Designing a minibinder against YceD

The target is the large ribosomal RNA subunit accumulation protein YceD, from a Gammaproteobacteria bacterium.

Target sequence: MPVVFEIDVDPYLQARRARHIQGSIAVAKFERLVDALQRDEGDVEVDIDFSSGARGRPQFQLAVKATLSAECQRCLSDFNFVVSSVKTMLVVKDAAAIENVPAECEPVLVLEDELLSLMAVIEDELLLSLPAMPKHDDCQMAVDSNSYDDGDEEEELEERVNPFAVLSQLKKK

Starting binder: QSLEERYRRFLREFKELRKIISELEISEDAYKEVRRMLRIILQALREYQRKRKRRSEAELKEILKYAENQYEMIIKILASQ

Predicted complex (target, then binder):
Amino acid sequence: MPVVFEIDVDPYLQARRARHIQGSIAVAKFERLVDALQRDEGDVEVDIDFSSGARGRPQFQLAVKATLSAECQRCLSDFNFVVSSVKTMLVVKDAAAIENVPAECEPVLVLEDELLSLMAVIEDELLLSLPAMPKHDDCQMAVDSNSYDDGDEEEELEERVNPFAVLSQLKKK
Amino acid sequence: QSLEERYRRFLREFKELRKIISELEISEDAYKEVRRMLRIILQALREYQRKRKRRSEAELKEILKYAENQYEMIIKILASQ
């Protein structure tokens, strides 16, 4: 059954047949996810339930759940964390239709002569569900005596937290 | 600047934007809107990479411009927080 997720599908056919697909996919199969985690351990549990949405547009509920491994950015030890997400996707034929997708749905663009990549949509959801800086809640850095009393190191990073000036200048070039 | 250079620069900027978003305090409503735009950018970038040898430069430029427009909208939302 994992192979079924690797086959691109016609979303209109899947919706007409109300197809329900479920299974487990190795984390190692997700190239972009592995690059972000720098780990390839574990499996992603996936549940996809197709239906027909308004005006006959394909929709599907995508549920993903995984225990992922990453390096803690504070102490540099490995840790596990859980990703769990359920989203309703609405297939649209062109970029203009994205503006009309209801707020409770997520748009997925599939051009009329193309197929839907289930692996890509699953991977996008996983990537969007990651914390940007993975860390355990309880960890301490090895140099805790050098830790962040309020006045020494953390306040100087505020300029790096305000990316708008740098990004705006790049856009103006 | 070649389209390929513009695309690769956008990939780097997008990666940095995602890191920065997690460090900012934004409202839940704004975050939901930003997350939807991030999904659209991921879709556009994937489409660009898949088609870059099979589509005209004009078509690829339109795909990339769409992703860049979403990125700019995210910046405007973040700036309003």

Every structure and every effect on binding described here is a computed prediction, not a measurement.

What happens when the binder takes glutamine in place of Arg18, phenylalanine in place of Arg35, isoleucine in place of Leu38 and leucine in place of Ala79? It scores far below the starting design, which remains the incumbent, the best so far. Arg18, in the first helix, hydrogen-bonded to the backbone of target Leu127, while Arg35 and Leu38, in the second, lay against target Leu128. The variant cannot be placed reliably, so no single change can be blamed.

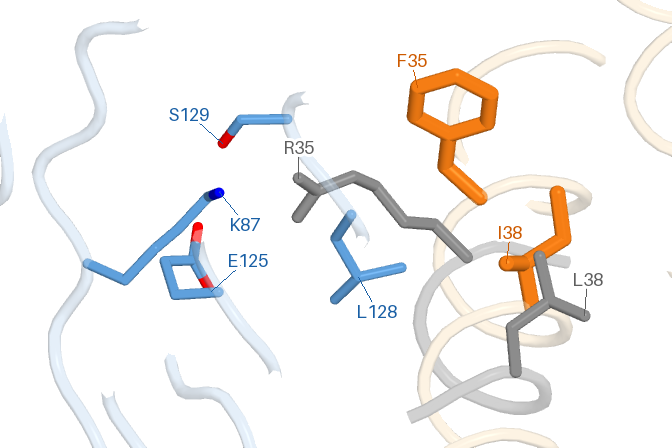
Phenylalanine in place of Arg35 and isoleucine in place of Leu38 by target Glu125 and Leu128, with old side chains gray, new ones orange and target residues blue. In every panel, a dashed line is a polar contact in that particular model; a bond that most other predictions lack is treated as absent in the text.

How does the binder fare with arginine in place of Glu13, glutamate in place of Leu42, methionine in place of Gln43 and arginine in place of Tyr71? The set is predicted to destabilize the complex greatly. Glu42 pairs with target Arg32 but brings a negative charge near target Asp124, where leucine simply nestled. Met43 touches target Pro107 and Val108 but loses glutamine's hydrogen bonds to the backbone of Pro107 and Leu109. Either could be costly; neither new arginine holds a contact.

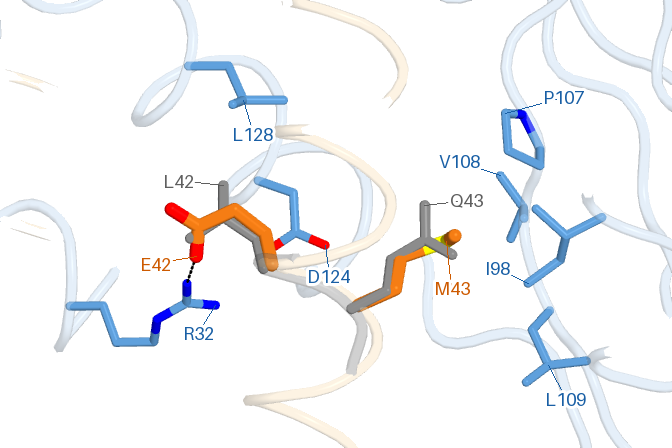
Glutamate in place of Leu42 and methionine in place of Gln43, with target Arg32, Pro107, Leu109 and Asp124.

What about lysine in place of the binder's Arg50? It scores level with the incumbent, which stays. The pose shifts and this second-helix position loses its salt bridge to target Glu114, suggesting that the pairing contributes little.

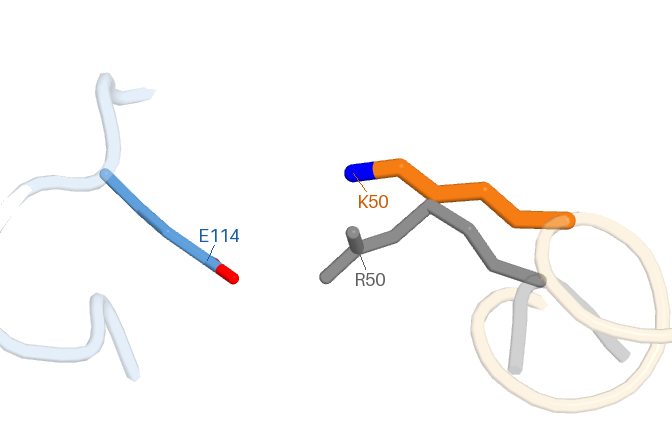
Lysine in place of Arg50, with target Glu114.

What does tryptophan in place of Ala79, in the binder's third helix, do? Predicted stability is essentially unchanged. Neither side chain keeps a contact with the target, and although a shift brings binder Lys19 against target Ala132, the change is not kept.

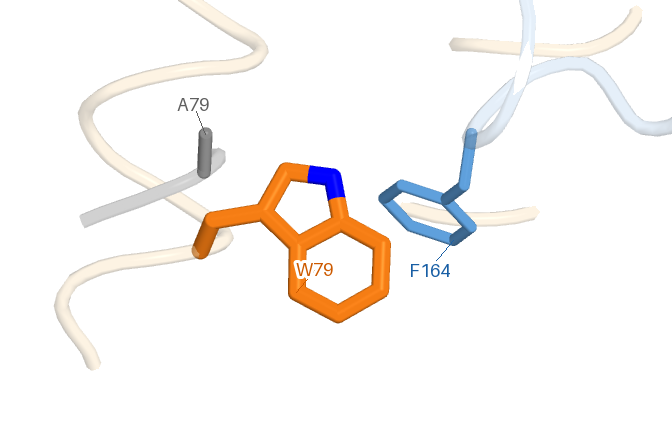
Tryptophan in place of Ala79, with target Phe164.

Suppose the binder has aspartate in place of Arg35, isoleucine in place of Arg36, tryptophan in place of Arg46 and arginine in place of Glu72? This variant scores far below the incumbent and has no dependable placement. The replaced arginines engaged target Glu125, Val101 and Asp124, respectively. Stripping positive charge from a helix facing acidic residues is a plausible cause, but the trial cannot separate the changes.

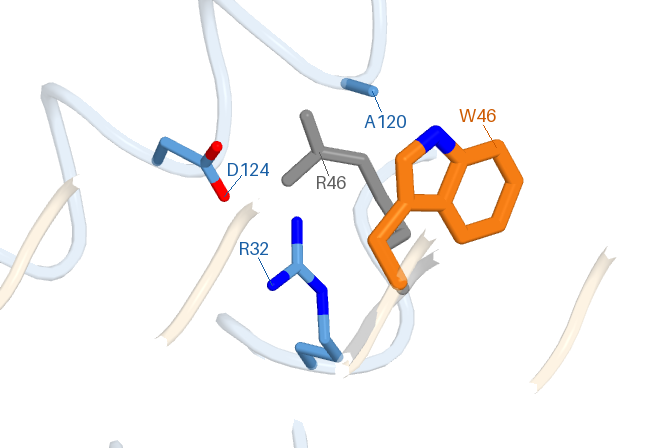
Tryptophan in place of Arg46, laid onto the incumbent's pose, with target Arg32, Ala120 and Asp124.

What does isoleucine in place of Leu38 do alone? It is predicted to destabilize the complex. The side chain still meets target Leu128, but the pose moves and binder Arg39 loses touch with target Met89. Isoleucine branches next to the backbone, which may fit this spot less well.

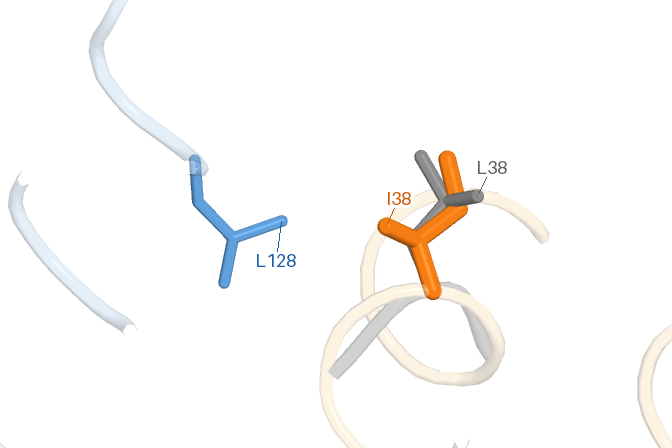
Isoleucine in place of Leu38, with target Leu128.

And lysine in place of the binder's Arg39? The result scores far below the incumbent, with no trustworthy bound arrangement. Arginine lay against target Met89 and Leu128 while forming salt bridges with Glu106 and Glu125. Lysine keeps the charge, so arginine's reach and broad, flat tip are probably what suit this site.

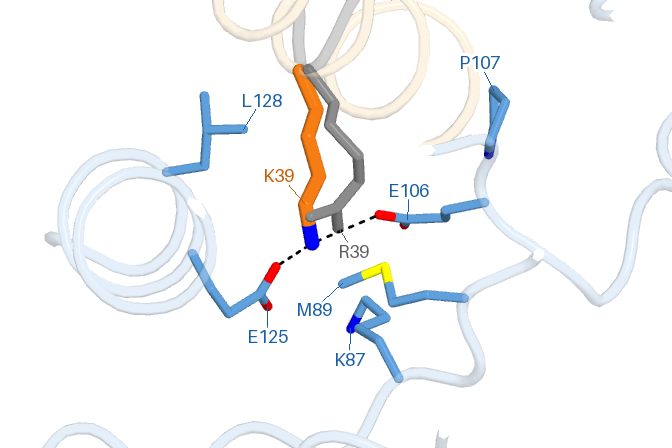
Lysine in place of Arg39, with target Met89, Glu106, Glu125 and Leu128.

How does aspartate in place of Arg35 fare by itself? A large destabilization is predicted, and the binder's placement becomes uncertain. Arginine paired with target Glu125, hydrogen-bonded to Ser129 and leaned on Leu128, despite the like charge of nearby Lys87. Aspartate probably introduces repulsion from Glu125.

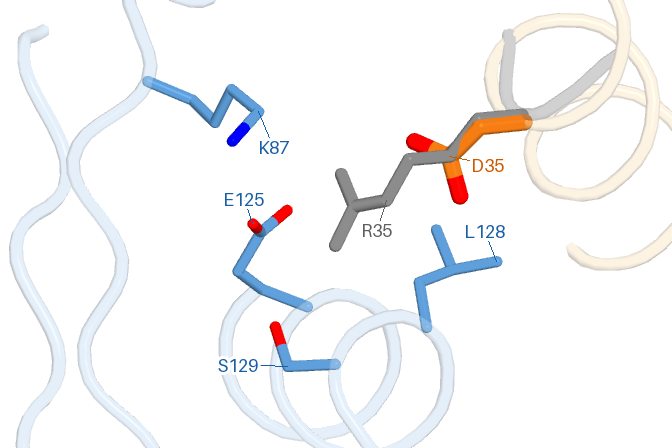
Aspartate in place of Arg35, laid onto the incumbent's pose, with target Lys87, Glu125, Leu128 and Ser129.

What follows from arginine in place of Ile20, leucine in place of Ser22, lysine in place of Arg36 and alanine in place of Arg39? Together they score below the incumbent. Ala39 gives up arginine's salt bridges, while Lys36 retains the hydrogen bond to target Val101's backbone. In the shifted pose, binder Arg20 pairs with target Glu159, Leu22 meets target Pro131 and Ala132, and binder Arg35 picks up target Glu106. These gains may explain why the loss is milder than with lysine alone at position 39.

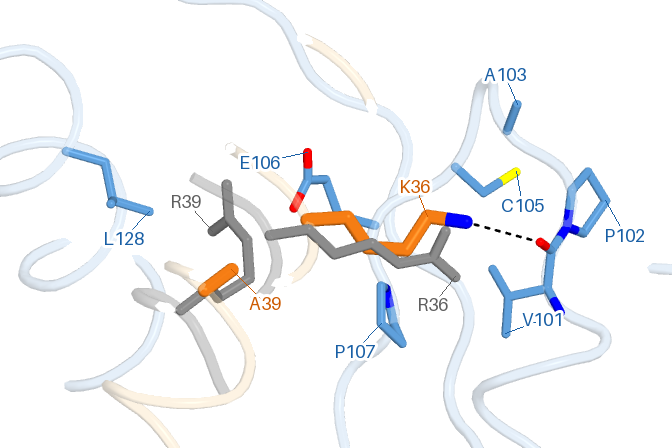
Lysine in place of Arg36 and alanine in place of Arg39, with target Val101, Glu106, Pro107 and Leu128.

What if the only change is phenylalanine in place of Arg35? It scores about the same as the incumbent and is not adopted. The ring only grazes target Leu128, and the bonds to Glu125 and Ser129 are gone. Those bonds therefore seem dispensable, and aspartate's penalty more likely came from its negative charge.

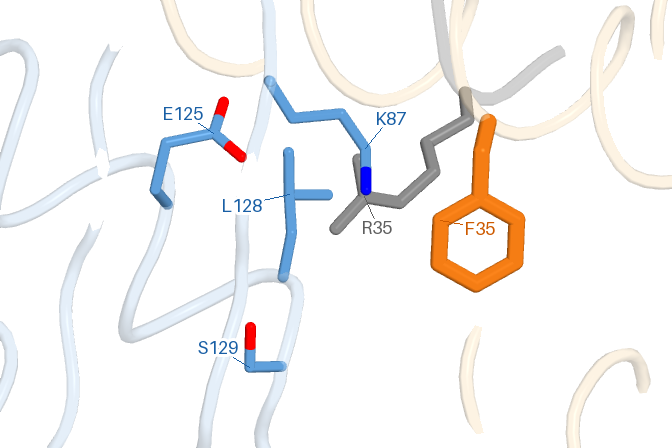
Phenylalanine in place of Arg35, with target Lys87, Glu125, Leu128 and Ser129.

What is the effect of glutamate in place of the binder's Arg36? It is predicted to destabilize the complex severely. Contact with target Pro107 survives, but the pose shifts and the hydrogen bond to Val101's backbone disappears. A backbone carbonyl needs a donor, which arginine and lysine can supply and glutamate cannot.

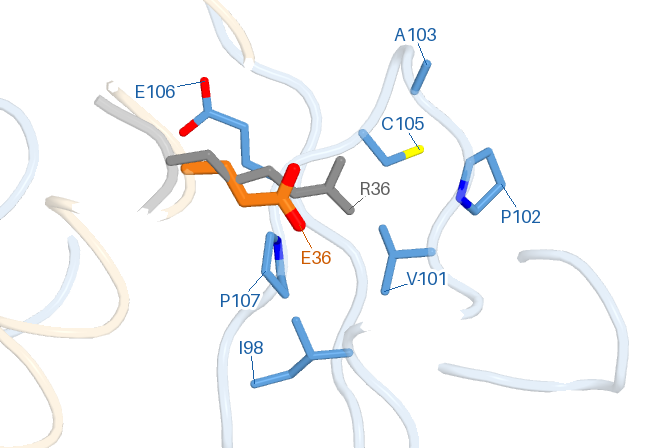
Glutamate in place of Arg36, with target Val101, Glu106 and Pro107.

How about lysine in place of each of Arg36, Arg39 and Ile40, with glycine in place of Ala79? The variant scores far below the incumbent and cannot be positioned with confidence. Lys39 was already damaging alone and could account for this. Lys40 also puts a charge where isoleucine made a hydrophobic contact with target Ile98.

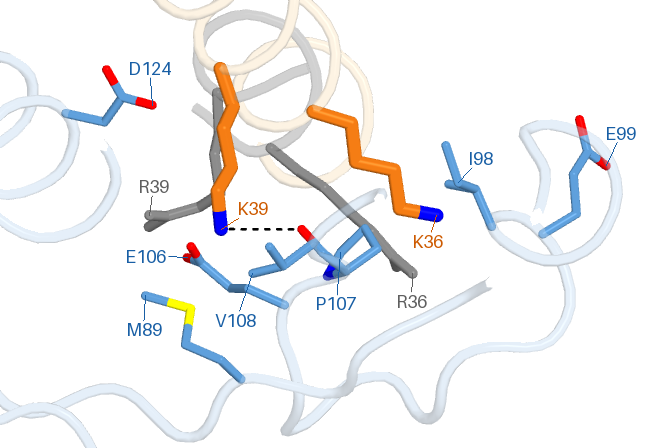
Lysine in place of Arg39 and Arg36, with target Met89, Ile98, Glu106 and Pro107.

What comes of valine in place of the binder's Arg46? It is predicted to stabilize the complex, and this design becomes the incumbent. Arginine touched target Ala120 and paired with Asp124, but also sat near the positive target Arg32. Valine only brushes these residues, and binder Arg50 gains a salt bridge to target Asp8. Relief from repulsion and that new pairing may outweigh the lost bridge.

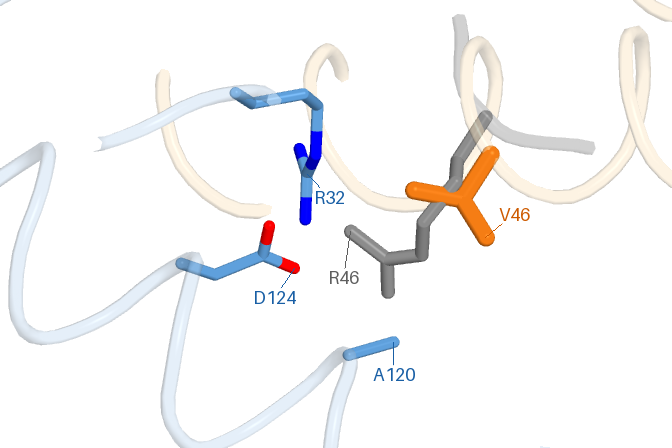
Valine in place of Arg46, with target Arg32, Ala120 and Asp124.

With Val46 carried forward, what do valine in place of Ile20, leucine in place of Ser22, valine in place of Tyr31 and histidine in place of Gln43 do? They score far below the new incumbent. His43 keeps the hydrogen bond to target Leu109's backbone but loses the one to Pro107. Val20 still touches target Leu167 but no longer Pro163, Leu22 stays against target Ala132, and position 31 remains out of contact. These modest differences do not clearly explain so large a drop.

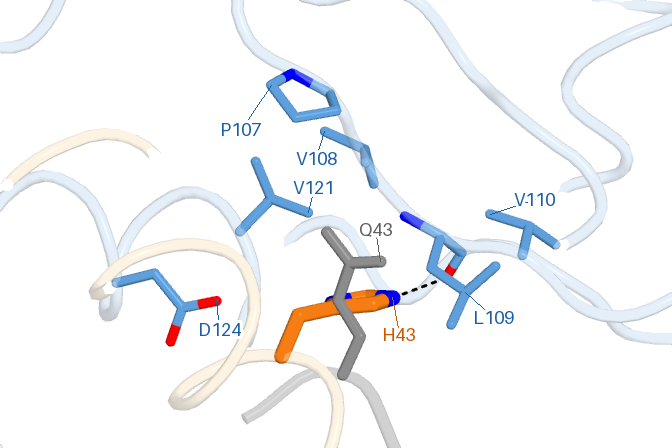
Histidine in place of Gln43, with target Pro107, Val108 and Leu109.

How does the binder respond to valine in place of Lys15, arginine in place of Lys32, methionine in place of Leu38 and arginine in place of Glu47? It scores above the incumbent, and all four changes are kept. Glu47 sat near the like charge of target Glu114; Arg47 forms a salt bridge with it, lies along Leu109 and Leu111, and hydrogen-bonds to Leu109's backbone. Met38 preserves contact with target Leu128, while binder positions 15 and 32 make no lasting contact. As the pose shifts, binder Arg55 pairs with target Asp113, and Arg18 trades its hydrogen bond to target Leu127 for packing. The charge reversal is an appealing explanation, but it is not tested alone.

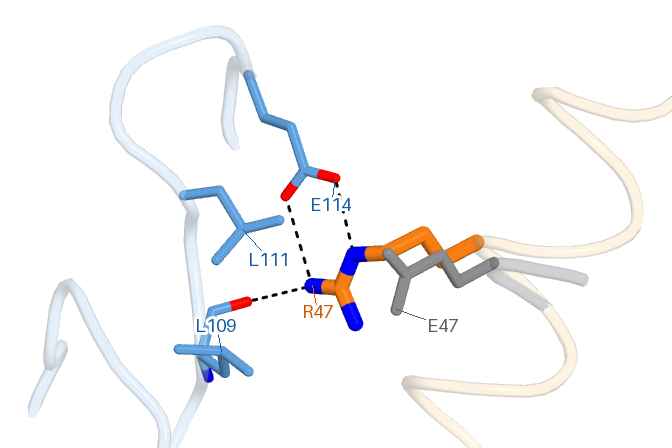
Arginine in place of Glu47, with target Leu109, Leu111 and Glu114.

What does glutamine in place of Lys19 do to this design? It scores on a par with the incumbent, which stands. This first-helix lysine rested against target Met133, whereas glutamine just skims Ala132, so that contact seems to matter little.

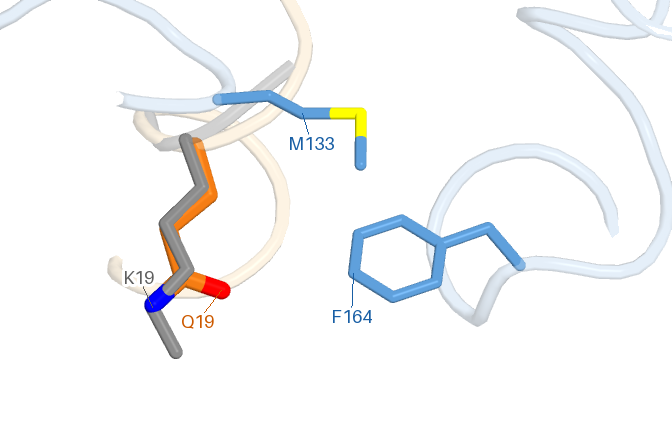
Glutamine in place of Lys19, with target Met133 and Phe164.

And glycine in place of the binder's Ala79? It is predicted to leave the complex about as stable as before, and alanine stays. Like tryptophan, glycine makes no persistent contact here, so the position appears indifferent to size.

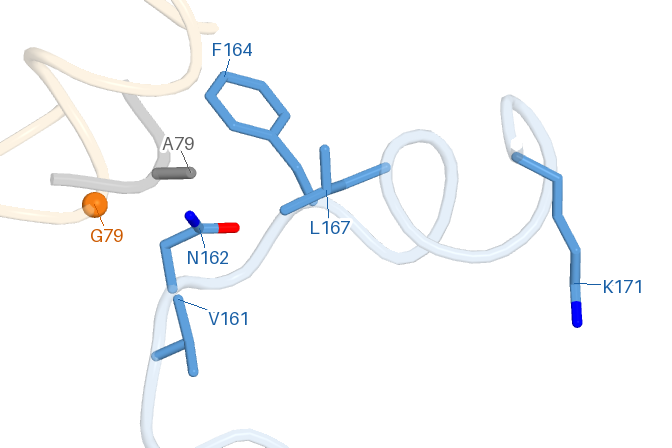
Glycine in place of Ala79, with target Phe164 and Leu167.

What happens with arginine in place of Gln43, leucine in place of Val46, glutamate in place of Arg50 and isoleucine in place of Leu78? The set is predicted to destabilize the complex sharply. Arg43 loses the backbone hydrogen bonds to target Pro107 and Leu109, and Glu50 forfeits the bridge to target Asp8. Leu46 reaches target Arg32, Ile78 loses a faint contact with target Leu167, and the shifted pose takes binder Arg47 away from target Leu109. The blame cannot be apportioned, though every set that replaces Gln43 scores far below its incumbent.

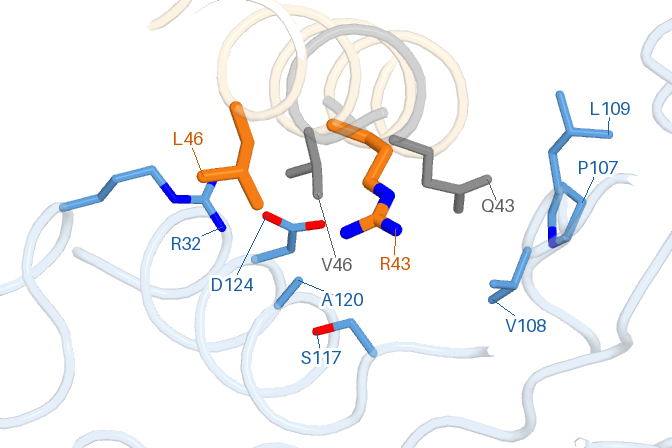
Arginine in place of Gln43 and leucine in place of Val46, with target Arg32, Pro107, Leu109 and Ala120.

The best design overall carries Val15, Arg32, Met38, Val46 and Arg47. It scores far above the start, and its interface is predicted with confidence.

Final binder: QSLEERYRRFLREFVELRKIISELEISEDAYREVRRMMRIILQALVRYQRKRKRRSEAELKEILKYAENQYEMIIKILASQ

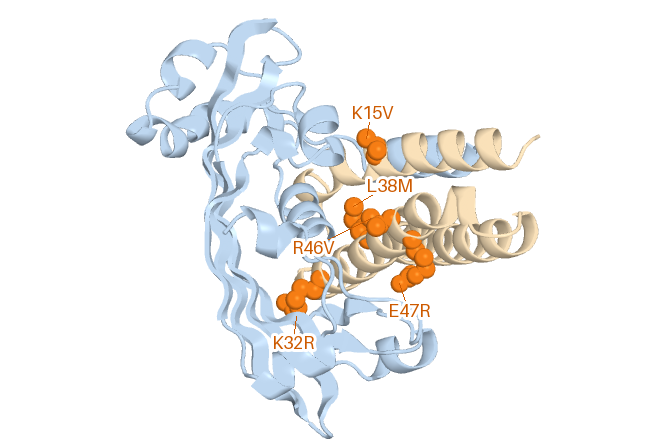
The final complex, with the target pale blue, the binder pale orange and side chains that differ from the start as orange spheres.

The predictions favor a binder whose second helix carries the interface, offering positive charge to the target's acidic residues and hydrogen bond donors to its backbone. The clearest preferences are arginine at 39, spanning target Glu106 and Glu125, and a positive donor at 36 for target Val101. With less certainty, since these changes came in groups, they favor glutamine at 43 for the backbone of target Pro107 and Leu109, and arginine at 47 facing target Glu114.

Hydrophobic side chains appear to suit the positions between: leucine or methionine at 38 and leucine at 42 against target Leu128, and isoleucine at 40 against target Ile98. At 46, near target Arg32, a small neutral valine is preferred to arginine. Binder positions 19 and 79 look tolerant. The predictions argue against acidic residues at 35 or 36, isoleucine at 38, and lysine as a stand-in for Arg39.